Editing an antibody Fv against dynactin subunit 1

The target was dynactin subunit 1, possibly a single domain of it.

Target sequence: MSLQLGSRVEVTGKNVLGTVAYLGNTSFAVGKWVGIILDEPKGKNNGLVNGKQYFECDENCGLFVKQNQLTLIDESGNRIDLSSLETSTPASKLVTPKAGSRLSR

Starting Fv: VH: QVQLVQSGSELKKPGASVKVSCKASGYTSTSFWMHWVRQAPGQGLEWMGWITFGSGKLTYADDFKGRFVFSLDTSVSTAYLQISSLKAEDTAVYYCARFIDPRFKKGYWGQGTLVTVSS VL: DIVMTQSPLSLPVTPGEPASISCKSSQSLDEEDDPGQYLAWYLQKPGQSPQLLIYWISYRASGVPDRFSGSGSGTDFTLKISRVEAEDVGVYYCKQRTDGVAFGQGTKLEIK

In silico complex, binder last:
Amino acid sequence: MSLQLGSRVEVTGKNVLGTVAYLGNTSFAVGKWVGIILDEPKGKNNGLVNGKQYFECDENCGLFVKQNQLTLIDESGNRIDLSSLETSTPASKLVTPKAGSRLSR
Amino acid sequence: QVQLVQSGSELKKPGASVKVSCKASGYTSTSFWMHWVRQAPGQGLEWMGWITFGSGKLTYADDFKGRFVFSLDTSVSTAYLQISSLKAEDTAVYYCARFIDPRFKKGYWGQGTLVTVSS
Amino acid sequence: DIVMTQSPLSLPVTPGEPASISCKSSQSLDEEDDPGQYLAWYLQKPGQSPQLLIYWISYRASGVPDRFSGSGSGTDFTLKISRVEAEDVGVYYCKQRTDGVAFGQGTKLEIK
Repeated sequence: MSLQLGSRVEVTGKNVLGTVAYLGNTSFAVGKWVGIILDEPKGKNNGLVNGKQYFECDENCGLFVKQNQLTLIDESGNRIDLSSLETSTPASKLVTPKAGSRLSR
Repeated sequence: QVQLVQSGSELKKPGASVKVSCKASGYTSTSFWMHWVRQAPGQGLEWMGWITFGSGKLTYADDFKGRFVFSLDTSVSTAYLQISSLKAEDTAVYYCARFIDPRFKKGYWGQGTLVTVSS
Repeated sequence: DIVMTQSPLSLPVTPGEPASISCKSSQSLDEEDDPGQYLAWYLQKPGQSPQLLIYWISYRASGVPDRFSGSGSGTDFTLKISRVEAEDVGVYYCKQRTDGVAFGQGTKLEIK
């Protein structure tokens, strides 16, 4: 399972596709978040949240979710349901190591 | 298809004001981020700041705090750049831009508006 | 403020030859709370508006030929053109977007 910037995803229960535009911590809530630009205005923001610019999109096309709320659509069109994964998994374990991570072994 | 169409060139005297428009049209959006970028003759690109239609929030780059004012008219999907107390060094092409939309793998730039300030 | 420094500033190239443009940031773009995935490259052809070539360091914009590639991390980023064609002439800019926007000073690519 590989979630990365530019990944195509479907948000569980929303019947809408989107593109991953952010992976990591946020200032508004604990834990790792996935920022998504939706194909339709079914989100909650434009990428600016509480004064911090995480990404840019049209108003109501931005949405932050946990990875377990997503179905990944891979390059071959296969759907990979991420809803069974624990949200406590660091984003660095999804696709690529986080740059600048100072984690212990 | 998204297009950004700017108002025509302007010839102004020092001390005057100018208002550049940037009308967004196309596929779906009436609510968006808009960046302004300046390019003086023979020079590189210089970011001036952004404004959003959603919240109306904006920011100016440090060098553009003062005489430069961004505004919106959401009823016609148009962003504006107003420059007051024009100086000769304000002579430049001014662009509006939506830098990146990963959904379509595109960025969008207006055609540019040349503002010339000379006596 | 993050300063983006490009090299070279002038790049004469024989058609068919490779070209490489460096862009260095004054601060790392890979910080954990502000990932450096907002690095982009633009081409401004003579008399035209800038056009997006590469976004998120290495993703080609729609319609950009695969002879263009982007790479880098931290403070060091590179745009490569595997075989320069006459239509590639113009000024290339890198741009970062984290908490603010900064363009590099530009690299003028010319056919010699």

The site spanned strands carrying Ala21, Tyr22 and Ile37 and loops carrying Asn46, Leu48, Gln53 and the acidic Glu56, Asp58 and Glu59. Target residues have no prefix, while H: and L: mark the binder's heavy and light chains, each numbered sequentially. All structures and binding outcomes here came from computation, not experiment.

Trial 1. H:Pro102 to Ala, L:Tyr59 to Lys and L:Arg97 to His were combined. The proline had rested on Ile37, the tyrosine had hydrogen-bonded to the Leu5 backbone, and the arginine had bonded to Gln53 and formed a salt bridge with Glu56. The predicted effect was strongly negative. No reliable pose emerged, so the cause was unresolved.

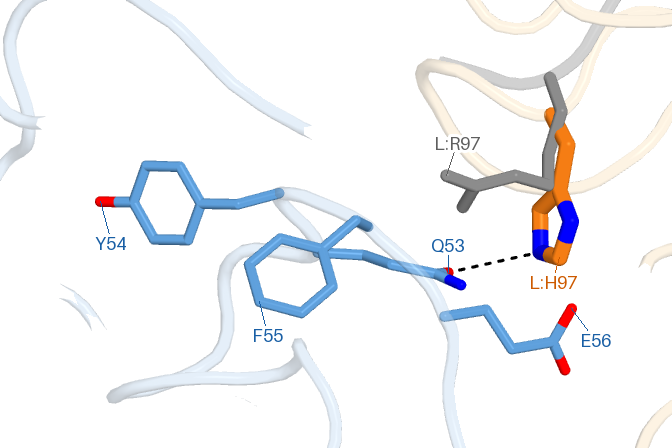
L:Arg97 to His near Gln53 and Glu56, with the old side chain gray, the new one orange and target residues blue. Each close-up shows one of several predicted models, with close polar atoms joined by dashes; the text counts only contacts that most of the models share.

Trial 2. L:Glu32 to Gln neutralized a CDR-L1 residue hydrogen-bonded to Asn25. The edit was predicted to be neutral and was not kept. Glutamine only brushed Asn25 in a shifted pose, suggesting that the bond contributed little.

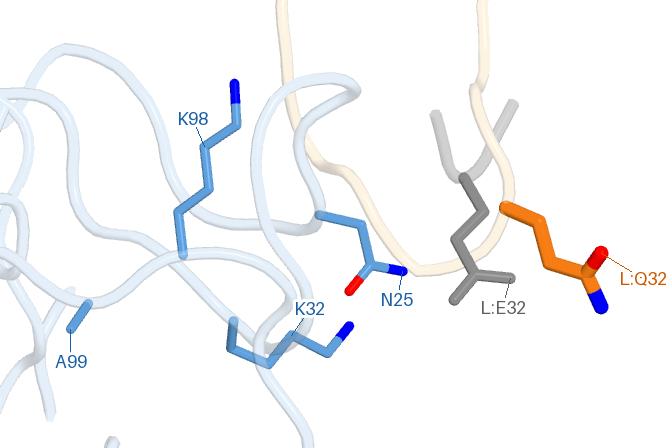
L:Glu32 to Gln near Asn25 and Lys32.

Trial 3. H:Trp33 to Tyr came with H:Asp101 to Gln, L:Asp34 to Gly and L:Arg97 to His. The tryptophan had bonded to the Asn46 backbone and lain against Leu48, Gln53 and Glu56, beside the arginine's salt bridge; neither aspartate had a stable contact. The variant was predicted to bind more weakly. Its placement was too uncertain to explain why.

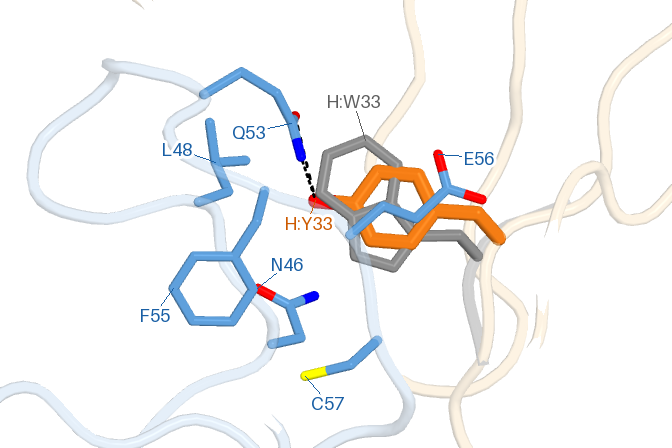
H:Trp33 to Tyr near Asn46, Gln53 and Glu56.

Trial 4. The edits were H:Trp33 to Leu, H:Thr52 to Asn, L:Tyr59 to Glu and L:Arg97 to His. These replaced partners of Asn46, Leu5, Gln53 and Glu56, though the threonine had only grazed Asn46. The calculation strongly disfavored the set. No dependable pose resulted, perhaps because several hydrogen-bonding groups changed together.

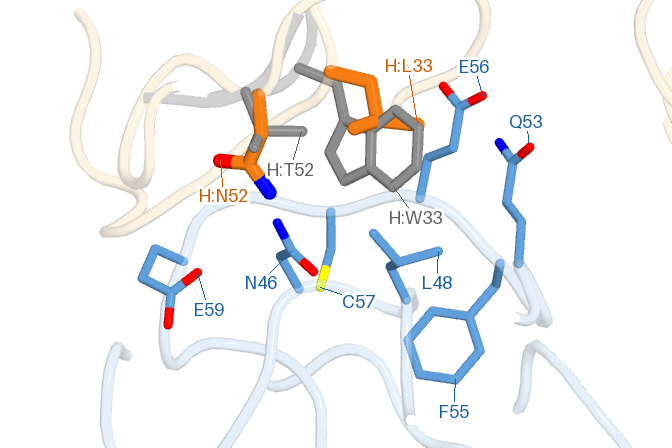
H:Trp33 to Leu and H:Thr52 to Asn near Asn46 and Gln53, overlaid on the earlier pose.

Trial 5. H:Trp33 to Tyr and L:Arg97 to Ser, both facing Gln53 and Glu56, joined L:Gln37 to Thr and L:Thr98 to Gly, which had skimmed Leu5 and Gln53 respectively. This variant was far inferior by the score. Its pose was uncertain; serine, short and uncharged, could not have replaced the salt bridge, but that edit was not isolated.

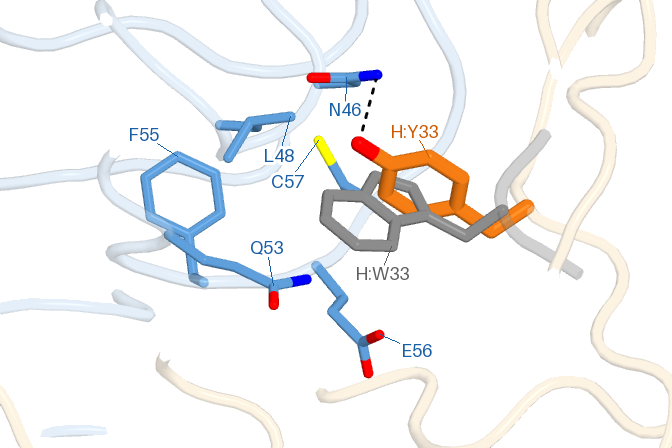
H:Trp33 to Tyr near Asn46, Leu48 and Gln53.

Trial 6. H:Phe32 to Ala, H:Lys57 to Leu, H:Arg103 to Tyr and L:Asp30 to Tyr were made together. The arginine had paired with Asp58 and leaned on Ile37, the phenylalanine had grazed Asp58, the lysine had met Leu48, and the aspartate had no regular partner. The combination was predicted to be deleterious. No trustworthy pose was found, though losing the charge opposite Asp58 was a plausible cause.

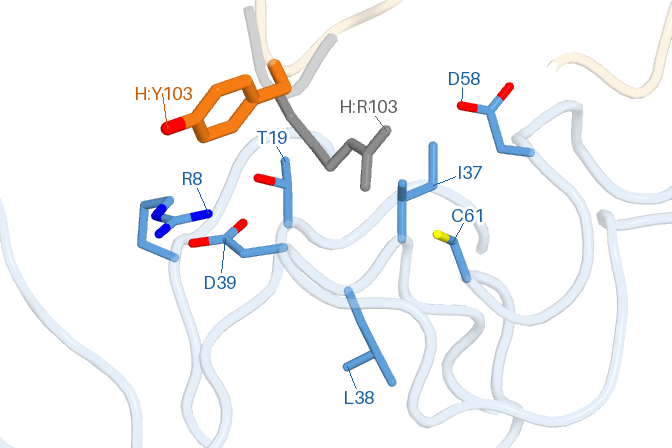
H:Arg103 to Tyr near Ile37 and Asp58.

Trial 7. H:Ser29 to Thr altered a marginal Asp58 contact, and H:Arg103 to Lys altered that residue's salt-bridge partner. Predicted binding was much weaker. The pose was unreliable despite the conserved charge, so arginine's reach and forked tip may have mattered, although the threonine could also have contributed.

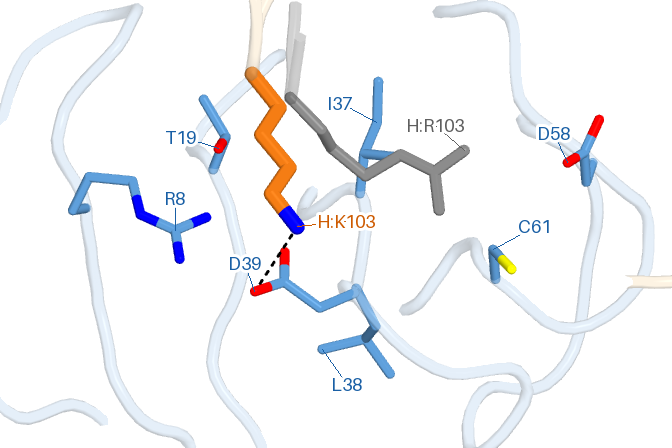
H:Arg103 to Lys near Ile37, Asp39 and Asp58.

Trial 8. H:Trp33 to Tyr, facing Asn46 and Gln53, accompanied L:Asp33 to Gly and L:Pro35 to Glu. The aspartate had brushed Tyr22 and Asn25, and the proline had rested on Tyr22. The predicted effect was strongly positive, making this the best design so far. In a shifted pose, H:Tyr33 kept the backbone bond and added hydrogen bonds to Asn46 and Gln53. L:Glu35 paired backbone to backbone with Leu23, plausibly using the amide hydrogen that proline lacks, and L:Tyr38 bonded to the Ala21 backbone. Since H:Tyr33 had also appeared in disfavored variants, its accompanying edits probably mattered.

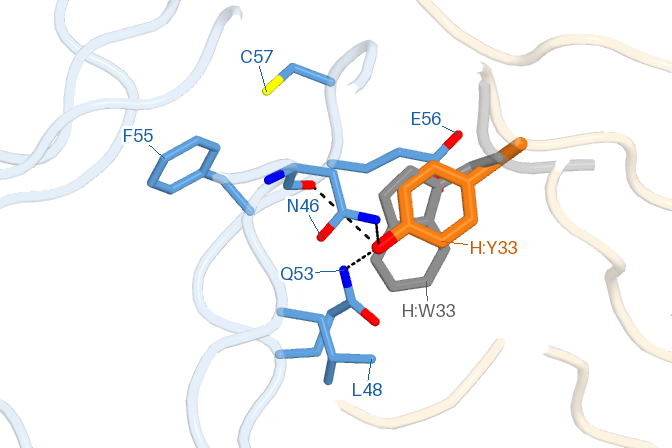
H:Trp33 to Tyr near Asn46, Gln53 and Cys57.

Trial 9. H:Thr52 to Ile placed a hydrophobic side chain where CDR-H2 grazed Asn46. It was predicted to be beneficial and was carried forward. Isoleucine made similarly faint contact while the pose moved, so the contacts did not explain the gain.

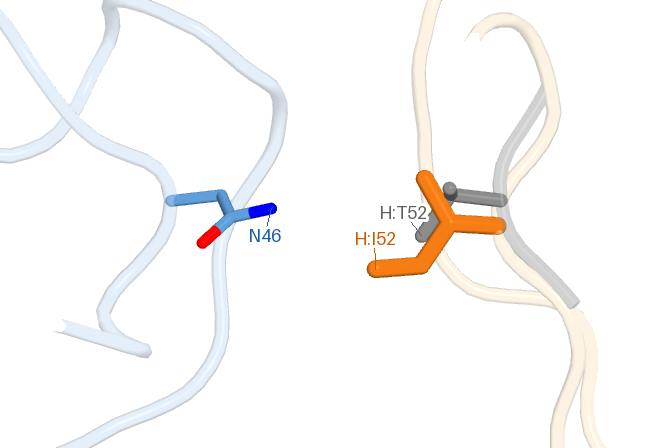
H:Thr52 to Ile near Asn46.

Trial 10. H:Phe53 to Thr, H:Lys57 to Glu, L:Gly36 to Val and L:Tyr59 to Leu were combined. The phenylalanine had no steady partner, the lysine had lain against Leu48, the glycine had skimmed Leu5, and the tyrosine had bonded to the Leu5 backbone. The calculation favored the set, which became the best design so far. L:Val36 settled against Tyr22, while H:Glu57 and L:Leu59 made only light contact. The new hydrophobic packing may have outweighed those losses.

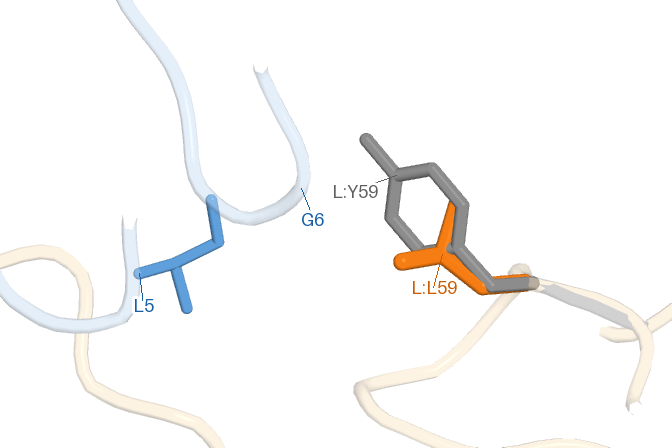
L:Tyr59 to Leu near Leu5 and Gly6, with the old binder overlaid on the new pose.

Trial 11. H:Tyr33 to Lys replaced the ring bonded to Asn46 and Gln53, and L:Gly100 to Asn changed a residue grazing Arg105. The pair was predicted to be strongly deleterious. Lysine still reached Gln53 and Glu56 but lost Asn46 and Cys57, and neighboring packing loosened. A flexible chain probably filled this space less well than a ring.

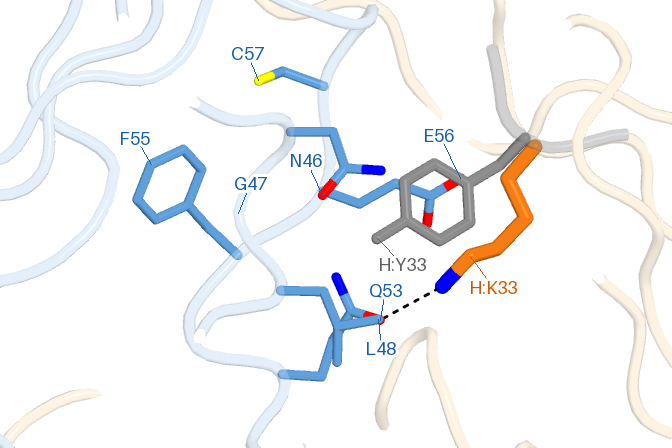
H:Tyr33 to Lys near Asn46, Gln53 and Glu56.

Trial 12. H:Ile52 to Ala came with L:Gly33 to Ile, L:Asp34 to Glu and L:Val36 to Thr. The valine had packed against Tyr22, while the others had brushed Asn46, Gly24 and Leu23 respectively. The result was inferior by the score. Threonine kept Tyr22 and glutamate met Gly24, but alanine lost Asn46 and H:Ser29 left Asp58. No single cause stood out.

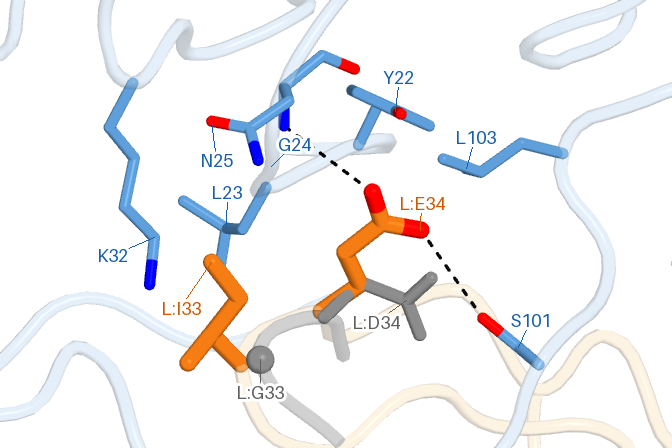
L:Asp34 to Glu and L:Gly33 to Ile near Leu23, Gly24 and Asn25.

Trial 13. H:Tyr33 to Val and H:Trp50 to Arg replaced the aromatic partners of Asn46 and Leu48. The variant was predicted to bind far more weakly. Valine retained only Glu56, arginine bonded to Gln53 instead of covering Leu48, and H:Ser31 lost its backbone bond with Glu59. Removing both rings probably unseated CDR-H1.

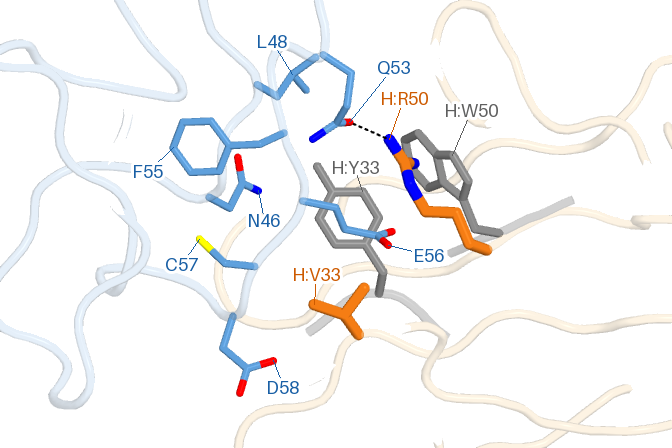
H:Tyr33 to Val and H:Trp50 to Arg near Asn46, Leu48 and Gln53.

Trial 14. L:Asp30 to Asn removed a charge with no stable target contact. The predicted effect was negligible, and the edit was dropped. Asparagine also found no partner, consistent with a position outside the interface.

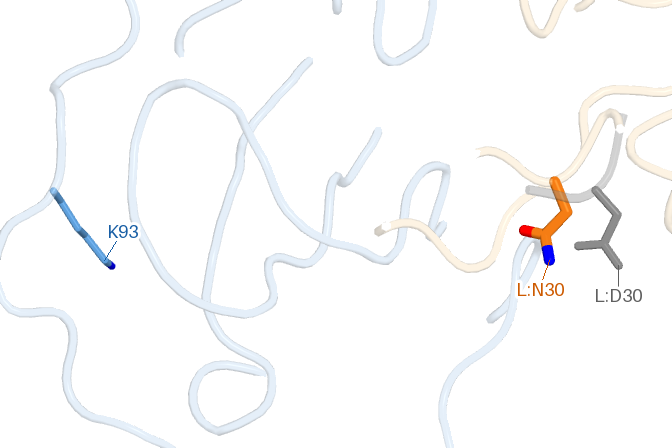
L:Asp30 to Asn, shown with Lys93.

Trial 15. H:Phe32 to Tyr and L:Asp34 to Asn changed residues lightly touching Asp58 and Leu23 respectively. The pair was predicted to be neutral and was not retained. Asparagine hydrogen-bonded to Tyr22 and the Asn25 backbone, possibly just replacing bonds to water.

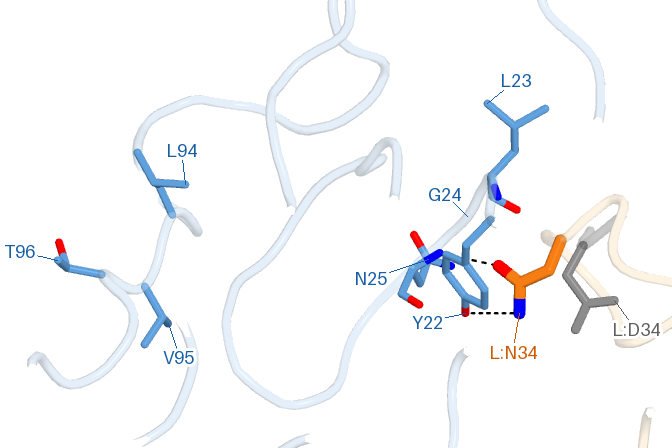
L:Asp34 to Asn near Tyr22, Gly24 and Asn25.

Trial 16. L:Arg97 to His was tested alone, replacing the arginine that lay against Gln53 and paired with Glu56. Predicted binding was about unchanged, and arginine stayed. Histidine packed against Glu56 without a salt bridge. That bridge thus seemed dispensable here, cautioning against blaming histidine alone in the earlier combinations.

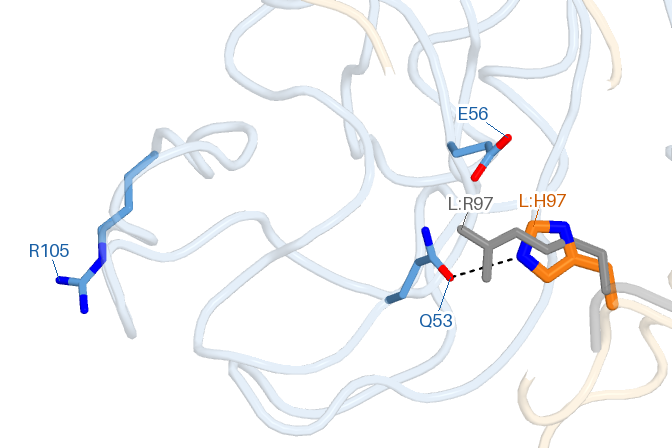
L:Arg97 to His near Gln53 and Glu56.

Trial 17. L:Tyr38 to Lys replaced a residue bonded to the Ala21 and Tyr54 backbones, and L:Asp99 to Leu replaced one without steady contact. The pair was predicted to bind more tightly and was kept. Lysine preserved those bonds, leucine found no partner, and in the shifted pose L:Asp34 gained packing on Leu23 and Gly24 and a salt bridge with Lys32. A charged amine may suit backbone carbonyls, but neither edit was isolated.

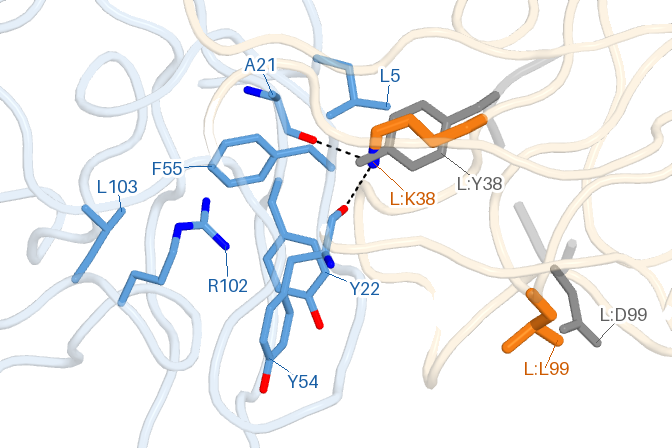
L:Tyr38 to Lys and L:Asp99 to Leu, shown with Ala21 and Tyr54.

The best design overall carried the edits from trials 8, 9, 10 and 17. It was far superior to the start by the score, with a confidently modelled interface.

Final Fv: VH: QVQLVQSGSELKKPGASVKVSCKASGYTSTSFYMHWVRQAPGQGLEWMGWIITGSGELTYADDFKGRFVFSLDTSVSTAYLQISSLKAEDTAVYYCARFIDPRFKKGYWGQGTLVTVSS VL: DIVMTQSPLSLPVTPGEPASISCKSSQSLDEEGDEVQKLAWYLQKPGQSPQLLIYWISLRASGVPDRFSGSGSGTDFTLKISRVEAEDVGVYYCKQRTLGVAFGQGTKLEIK

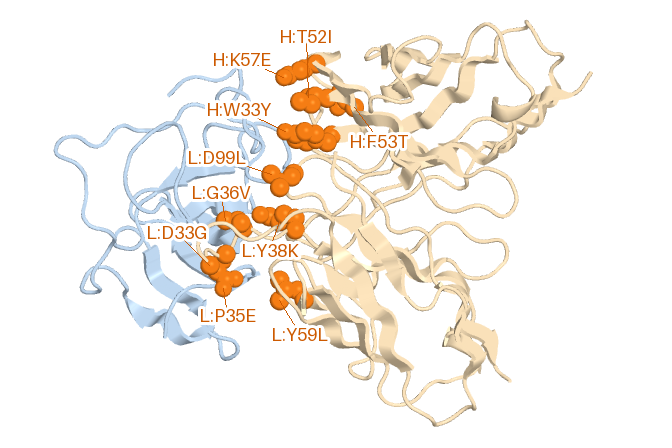
The final complex, with the target pale blue, the binder pale orange and changed side chains as orange spheres.

The predictions favored a hydrogen-bonding aromatic at H:33 against Asn46 and Gln53, H:Trp50 over Leu48, and H:Arg103 opposite Asp58. H:His35 at Glu56 and H:Arg98 at Asp58 also carried the interface but were never varied. L:97, facing Glu56, accepted arginine or histidine.

Along the strands, the favored design had a free backbone amide at L:35 for Leu23, a small hydrophobe at L:36 for Tyr22, and a hydrogen-bond donor at L:38 for the Ala21 and Tyr54 backbones. The unedited L:Trp56 covered Leu5, Ala21 and Ile37, and acidic CDR-L1 residues met Lys32 and Lys52. Isoleucine was preferred to threonine at H:52, for unclear reasons. The calculations argued against non-aromatic residues at H:33 and against replacing H:Arg103, although those changes were only tested alongside other edits.